Mutational analysis of a minibinder designed against ribosomal protein S8

The target was ribosomal protein S8 from Cafeteria roenbergensis.

Target sequence: MILLNHLITVIKLAKKSGNKNIFIGIKSSFLCYDFLRILLRQGFIKNFREIKQKRKEGYVIEFRFDERGNNIIKNIQFVASNQVFSTVKISALWKKEKGQGLFILLTPQGLLTDIEARNSNVGGKLVSIIV

Starting binder sequence: SDEEFEKFYEEFDDIDDDDVFVIVSNPQGKIVFLGSGIKNEKIFESLLKGGFDLVNKLKREDVDPEEKKKIKKEIKKNVKKMKKAKKEENQ

Structure prediction before any mutation:
Amino acid sequence: MILLNHLITVIKLAKKSGNKNIFIGIKSSFLCYDFLRILLRQGFIKNFREIKQKRKEGYVIEFRFDERGNNIIKNIQFVASNQVFSTVKISALWKKEKGQGLFILLTPQGLLTDIEARNSNVGGKLVSIIV
Amino acid sequence: SDEEFEKFYEEFDDIDDDDVFVIVSNPQGKIVFLGSGIKNEKIFESLLKGGFDLVNKLKREDVDPEEKKKIKKEIKKNVKKMKKAKKEENQ
Repeated sequence: MILLNHLITVIKLAKKSGNKNIFIGIKSSFLCYDFLRILLRQGFIKNFREIKQKRKEGYVIEFRFDERGNNIIKNIQFVASNQVFSTVKISALWKKEKGQGLFILLTPQGLLTDIEARNSNVGGKLVSIIV
Repeated sequence: SDEEFEKFYEEFDDIDDDDVFVIVSNPQGKIVFLGSGIKNEKIFESLLKGGFDLVNKLKREDVDPEEKKKIKKEIKKNVKKMKKAKKEENQ
């Protein structure tokens, strides 16, 4: 969880600066890789690549921008508090207001969005919110 | 590039494998933030933001060579500050 916190914090700060590409030197982690996979499939980033060379471990991230030149990621945060969504609470997410953003949950099946967790009928710990 | 990576590692002689660093491409150089092991998210973000603010100053086209040198020194001070915070958290 520390590595995911660090990854999300770097992305949060880097998106504010209008950078098209960054390299984040961080120890390899399945959670970090899976998180970037979600950002990619949800359309928040253009691409990413993992580098596993000694002393060059990390991720290259290509940010995605809208037609006005703004980063598609408006806000991204790591949720430090322990917010666990039971399967019952996940099933109730259809009542969630659309403006609350995309919830990313750590589940027994790995990292899933709130919609993916509902479709899989699994609960999980809230780890990130992306607007 | 790979050559700029090696010069970066030579410039920072105490990089641990649990450190986190960031490279942003610009005409003037590369940036490092070391926050691995800082568990407190607010402290990590605050220190890392300080470094990003300094990097953004380097991106300005009106920065003369002496100001660039001063800003690069401040970036190195920020990296040392993060390493100190990491050591204090681990105690």

All structures, and the effect of every mutation, were computed rather than measured.

The first step introduced Y9I+I15L into the binder. Tyr9, in helix 1, lay against target Arg55 and hydrogen-bonded to its backbone, while loop residue Ile15 had no consistent contact. The variant ranked worse than the starting design and was discarded. Neither new residue steadily engaged the target, so position 9 may have suffered from losing one partner without gaining another.

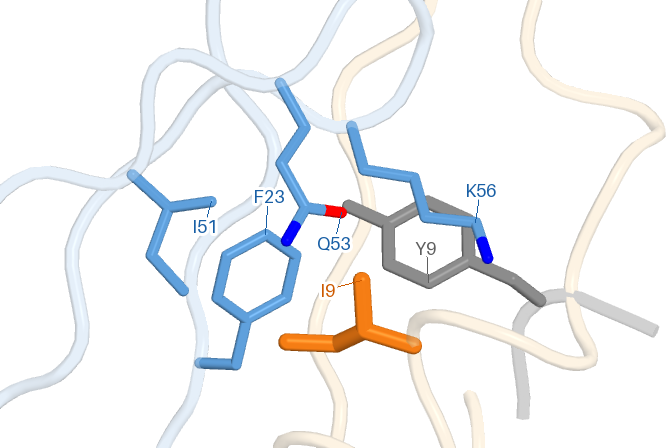
Y9I near target Phe23, Ile51, Gln53 and Lys56, with the old binder overlaid on the new pose (old side chain gray, new orange, target residues blue). Only one of the repeated predictions is pictured each time, with dashes for its possible hydrogen bonds; the text follows the consensus of the predictions, so the two can differ.

The next step was E6S+I23L+F52L. Glu6 grazed target Arg55; Ile23, in strand 1, met target Phe23 through packing and a backbone hydrogen bond; and Phe52, in helix 2, covered target Leu13 and Ala14. The predicted loss was large, and the binder could not be placed reliably. Leucine might have fitted either nonpolar site poorly, being smaller than phenylalanine and less suited to strands than isoleucine.

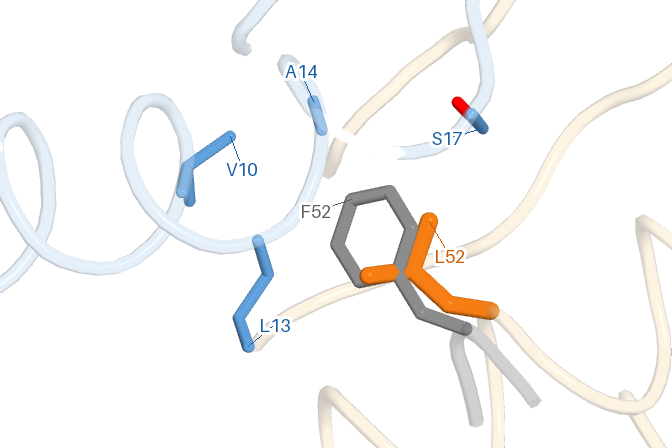
F52L beside target Val10, Leu13, Ala14 and Ser17.

E6K+V20I reversed the charge near target Arg55 and enlarged Val20, a strand 1 residue touching target His6 and Ile26. It ranked level with the starting design, which was retained. Lys6 found no steady partner, Ile20 kept only target His6, and binder Val22 lost target Val10. The extra bulk apparently added nothing.

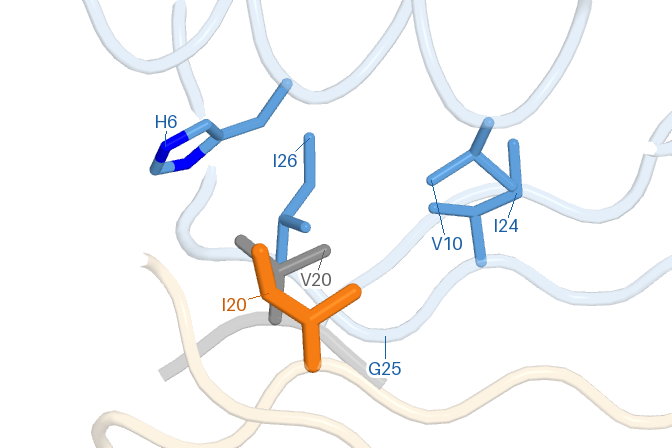
V20I among target His6, Val10, Ile24, Gly25 and Ile26.

V20P+F21M altered the same valine and its neighbor Phe21, which rested on target Phe23 and Gly25 and shared a backbone hydrogen bond with the latter. The pair scored far below the starting design, leaving the complex uncertain. Proline lacks an amide hydrogen and may have distorted the pairing strand, while methionine removed an aromatic face.

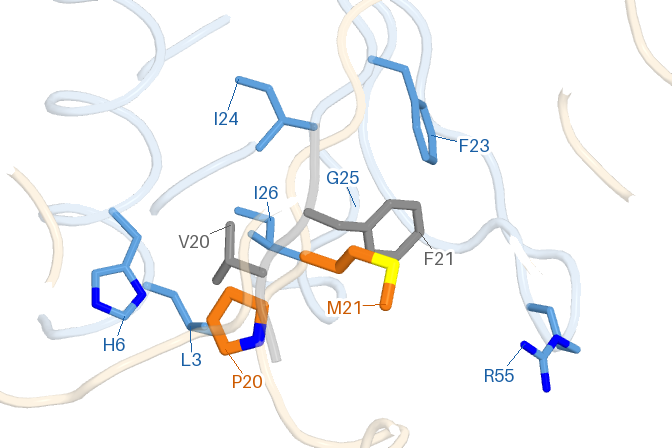
V20P+F21M with target residues including His6, Phe23, Gly25 and Ile26.

In F5L+S36L+F44L, Phe5 of helix 1 had contacted target Phe23 and Lys56, Ser36 of strand 2 had brushed target His6, and Phe44 of helix 2 had covered target His6 and Thr9. The combination was predicted to weaken binding greatly. No dependable arrangement emerged, perhaps because leucines could not fill the space left by the rings.

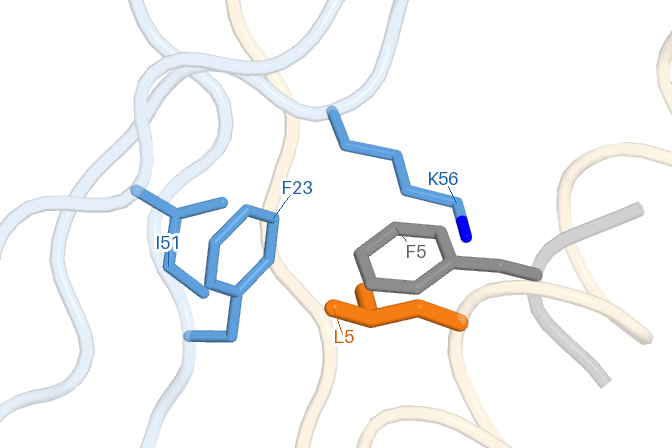
F5L beside target Phe23, Ile51 and Lys56.

E6K+D19N removed two peripheral acids: Glu6, near target Arg55, and loop residue Asp19, which skimmed target Gly25 and Ile26. The variant ranked far worse and lacked a well-defined position on the target. Since E6K had been tolerated alongside V20I, suspicion fell on D19N, although such faint contacts did not explain the loss.

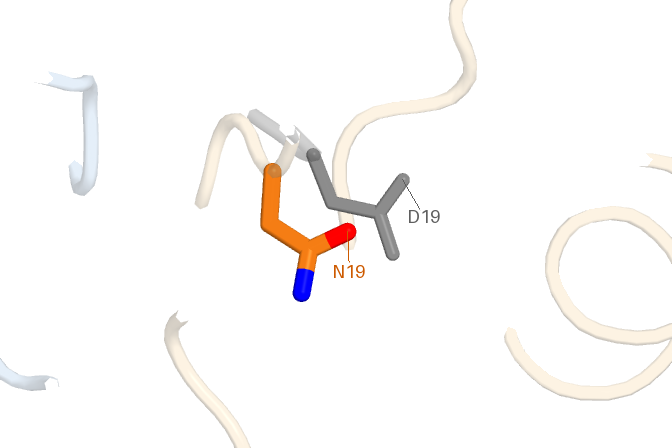
D19N, with no target residue close enough to draw.

V20P+K59L replaced the valine touching target His6 and Ile26, together with Lys59 of helix 2, which hydrogen-bonded to target Asn19. This was expected to hurt severely, and the modelled complex was unreliable. A second loss involving Pro20 was consistent with strand distortion, but leucine also could not supply the lysine's hydrogen bond.

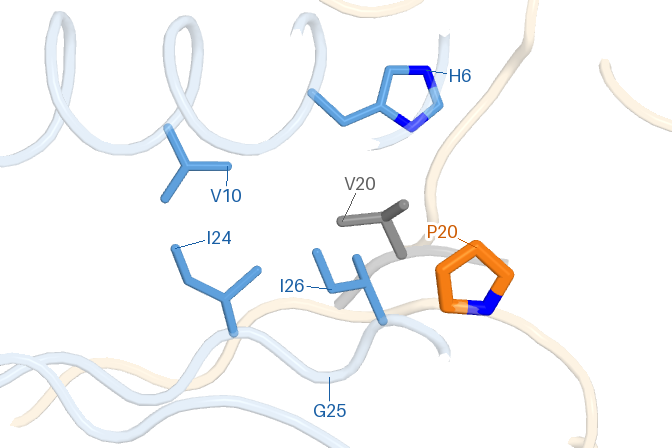
V20P among target His6, Val10, Ile24, Gly25 and Ile26.

E4I+E6K+S36I was also made from the starting design. Glu4, in helix 1, had no steady partner, while Glu6 and Ser36 only grazed target Arg55 and His6, respectively. The variant ranked better and became the best design so far. Lys6 lightly touched target Gln53, and neither isoleucine made lasting contact. Binder Phe5 gained target Ile51, whereas binder Asp2 lost its salt bridge to target Lys56 and binder Tyr9 left target Arg55. Helix 1 may have shifted, but the contacts did not readily explain the gain.

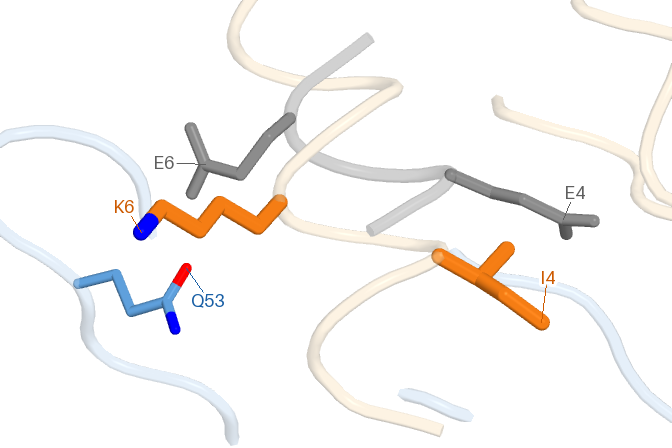
E4I+E6K and target Gln53, with the old binder overlaid on the new pose.

On this background came Y9I+V20I+E45K. Tyr9 now touched target Lys56, Val20 touched target His6, and Glu45 of helix 2 lay against target Thr9 while forming a salt bridge with target Lys12. The result scored below the best design so far. Ile9 added target Phe23 and Gln53, and Ile20 added target Ile26, amid other contacts gained and lost. Lys45 kept target Thr9 but lost the salt bridge, and placing like charges together plausibly outweighed the added packing.

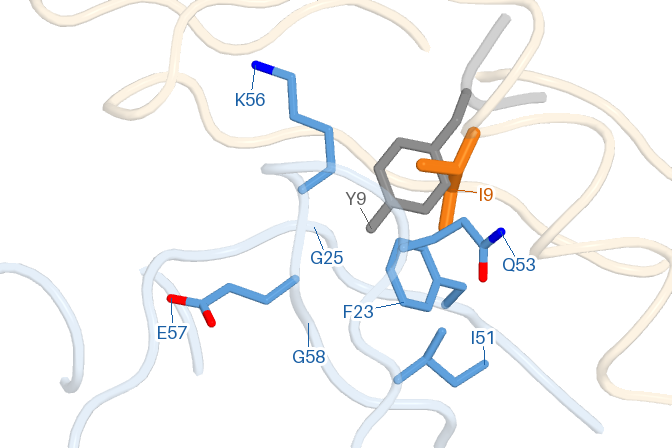
Y9I with target residues including Phe23, Gln53 and Lys56.

K39Y+E41T+F52M changed loop residue Lys39, which touched target Ile2; Glu41 of helix 2, which hydrogen-bonded to target Asn5; and Phe52, over target Leu13 and Ala14. A large predicted loss followed, with no trustworthy placement. Threonine may have been too short for the hydrogen bond, or flexible methionine a poor substitute for the ring.

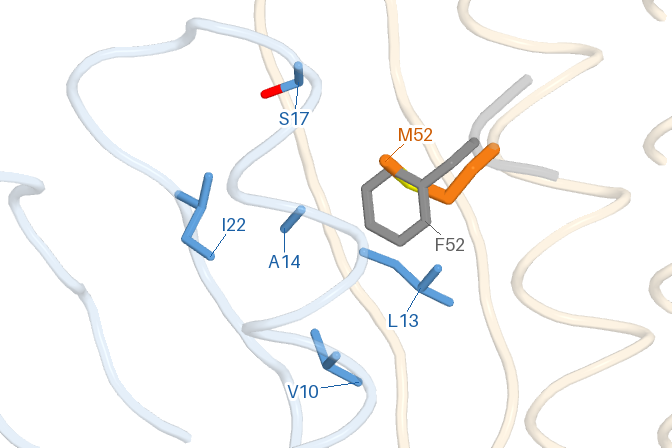
F52M beside target Val10, Leu13, Ala14, Ser17 and Ile22.

K39M+N56M put methionine in place of the lysine against target Ile2 and of Asn56, a helix 2 residue just reaching target Ser17. The variant ranked far worse, and its contacts could not be assigned. These positions may have needed polar groups, since their modest contacts hardly accounted for the effect.

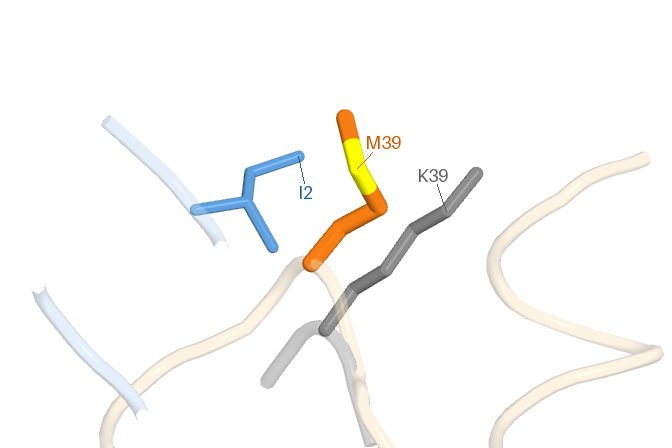
K39M beside target Ile2.

In Y9S+L48Y+K59R, Tyr9 had touched target Lys56, Leu48 of helix 2 had sat against target Val10 and Leu13, and Lys59 had hydrogen-bonded to the backbone of target Ser17. Binding was predicted to weaken sharply, and the binder's location became uncertain. Tyrosine may have crowded the leucine's nonpolar site, though either other mutation could have contributed.

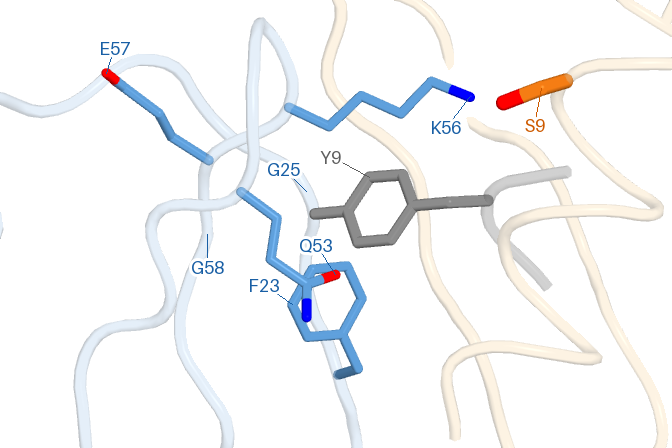
Y9S near target residues including Phe23, Gln53 and Lys56, with the variant overlaid on the earlier design's pose.

F8A+S25E involved Phe8 of helix 1, which had no consistent target contact, and Ser25 of strand 1, which brushed target Asn19 and Asn21. It scored above the best design so far and was carried forward. Neither new residue steadily touched the target, so the benefit was probably indirect. Binder Glu41 gained a hydrogen bond to target Thr9, and binder Lys6 replaced Phe5 against target Ile51.

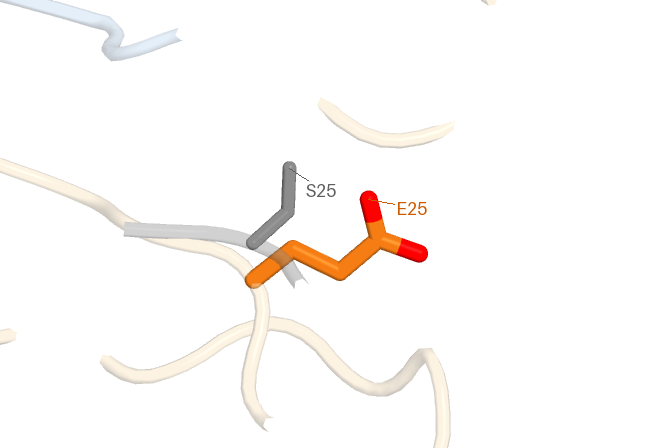
S25E, with no target residue near enough to show.

Y9D+F44K followed. By then Tyr9 contacted target Phe23, Gln53 and Lys56 and hydrogen-bonded to the backbone of target Glu57, while Phe44 covered target His6, Thr9 and Val10. The pair was expected to hurt greatly and gave no credible complex. Both mutations put charges at packing sites, where shedding water was probably costly.

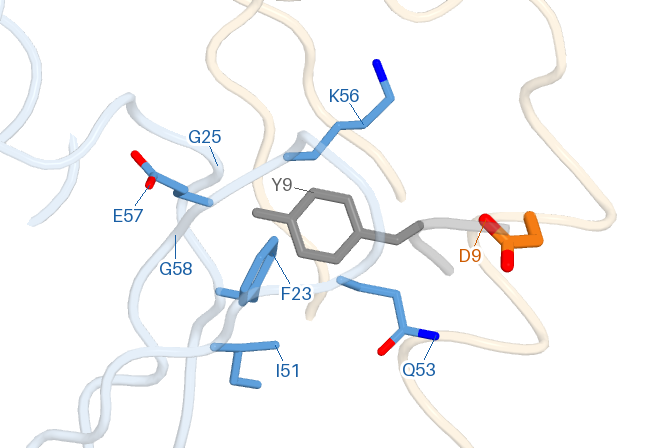
Y9D near target residues including Phe23, Lys56 and Glu57, with the variant overlaid on the earlier design's pose.

Y9D+F44I replaced the same two rings, with the same target partners, but kept position 44 hydrophobic. It too scored far below the best design so far, without a reliable binding geometry. The charge on Lys44 was therefore unlikely to have been the whole problem: aspartate at position 9, the loss of Phe44, or both could have been responsible.

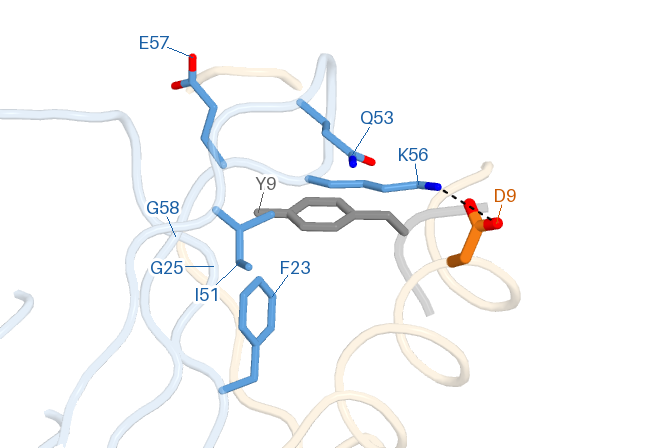
Y9D with target residues including Phe23, Gln53, Lys56 and Glu57.

Y9I+G37A changed the tyrosine lying on target Phe23, Gln53 and Lys56, and added a methyl group to loop residue Gly37, which grazed target His6. The predicted gain was large, and both mutations were kept. Ile9 retained that packing without the hydrogen bond to target Glu57. Ala37 settled against target His6, which lost its hydrogen bond to the backbone of binder Ile38. Binder Phe5, Glu10 and Ile15 gained contacts with target Ile22, Gln53 and Lys56, respectively. Alanine may have filled a gap and stiffened the loop, but neither mutation was tested alone, and Y9I had also appeared in two variants that ranked worse.

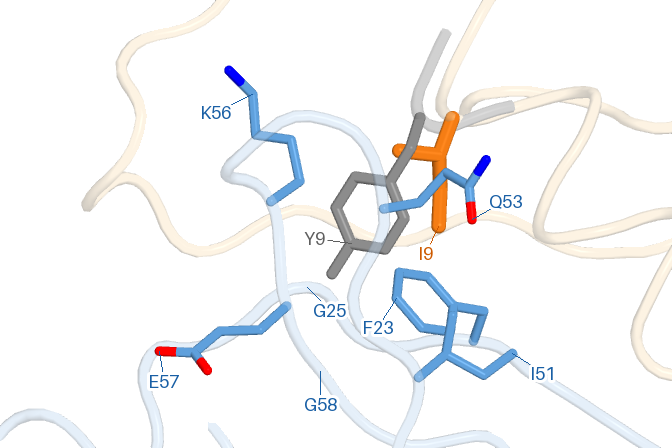
Y9I with target residues including Phe23, Gln53, Lys56 and Glu57.

The best design overall carried E4I+E6K+F8A+Y9I+S25E+S36I+G37A. It ranked far better than the starting design, and its interface was predicted with confidence.

Final binder sequence: SDEIFKKAIEEFDDIDDDDVFVIVENPQGKIVFLGIAIKNEKIFESLLKGGFDLVNKLKREDVDPEEKKKIKKEIKKNVKKMKKAKKEENQ

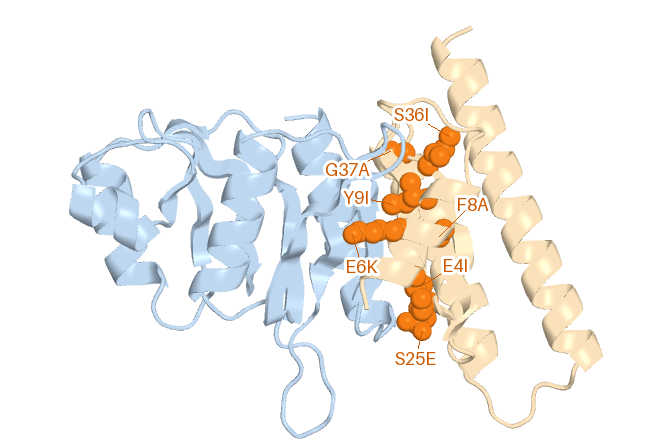
The final complex, with the target pale blue, the binder pale orange and side chains differing from the start as orange spheres.

Taken together, the predictions favored a binder strand whose Phe21 and Ile23 paired with the backbone of target Gly25 and Phe23, with nonpolar side chains from positions 20 to 24. Against the target helix spanning His6 to Ala14, they favored aromatic residues at binder positions 44 and 52, leucine at 48 and a small alanine at 37. Polar contacts bordered this patch: binder Glu41 with target His6 and Thr9, binder Glu45 with target Lys12, and binder Lys59 with target Ser17. Hydrophobic Phe5 and Ile9 of the binder covered target Phe23, while its Asp2 paired with target Arg49 and its Asp17 with target Arg55 and Lys56.

The predictions disfavored variants with proline in the pairing strand, charge at binder positions 9 or 44, lysine at 45, tyrosine at 48, or replacement of Asp19, Lys39 or the interface phenylalanines. Because every step combined mutations, these preferences remained inferences about individual positions.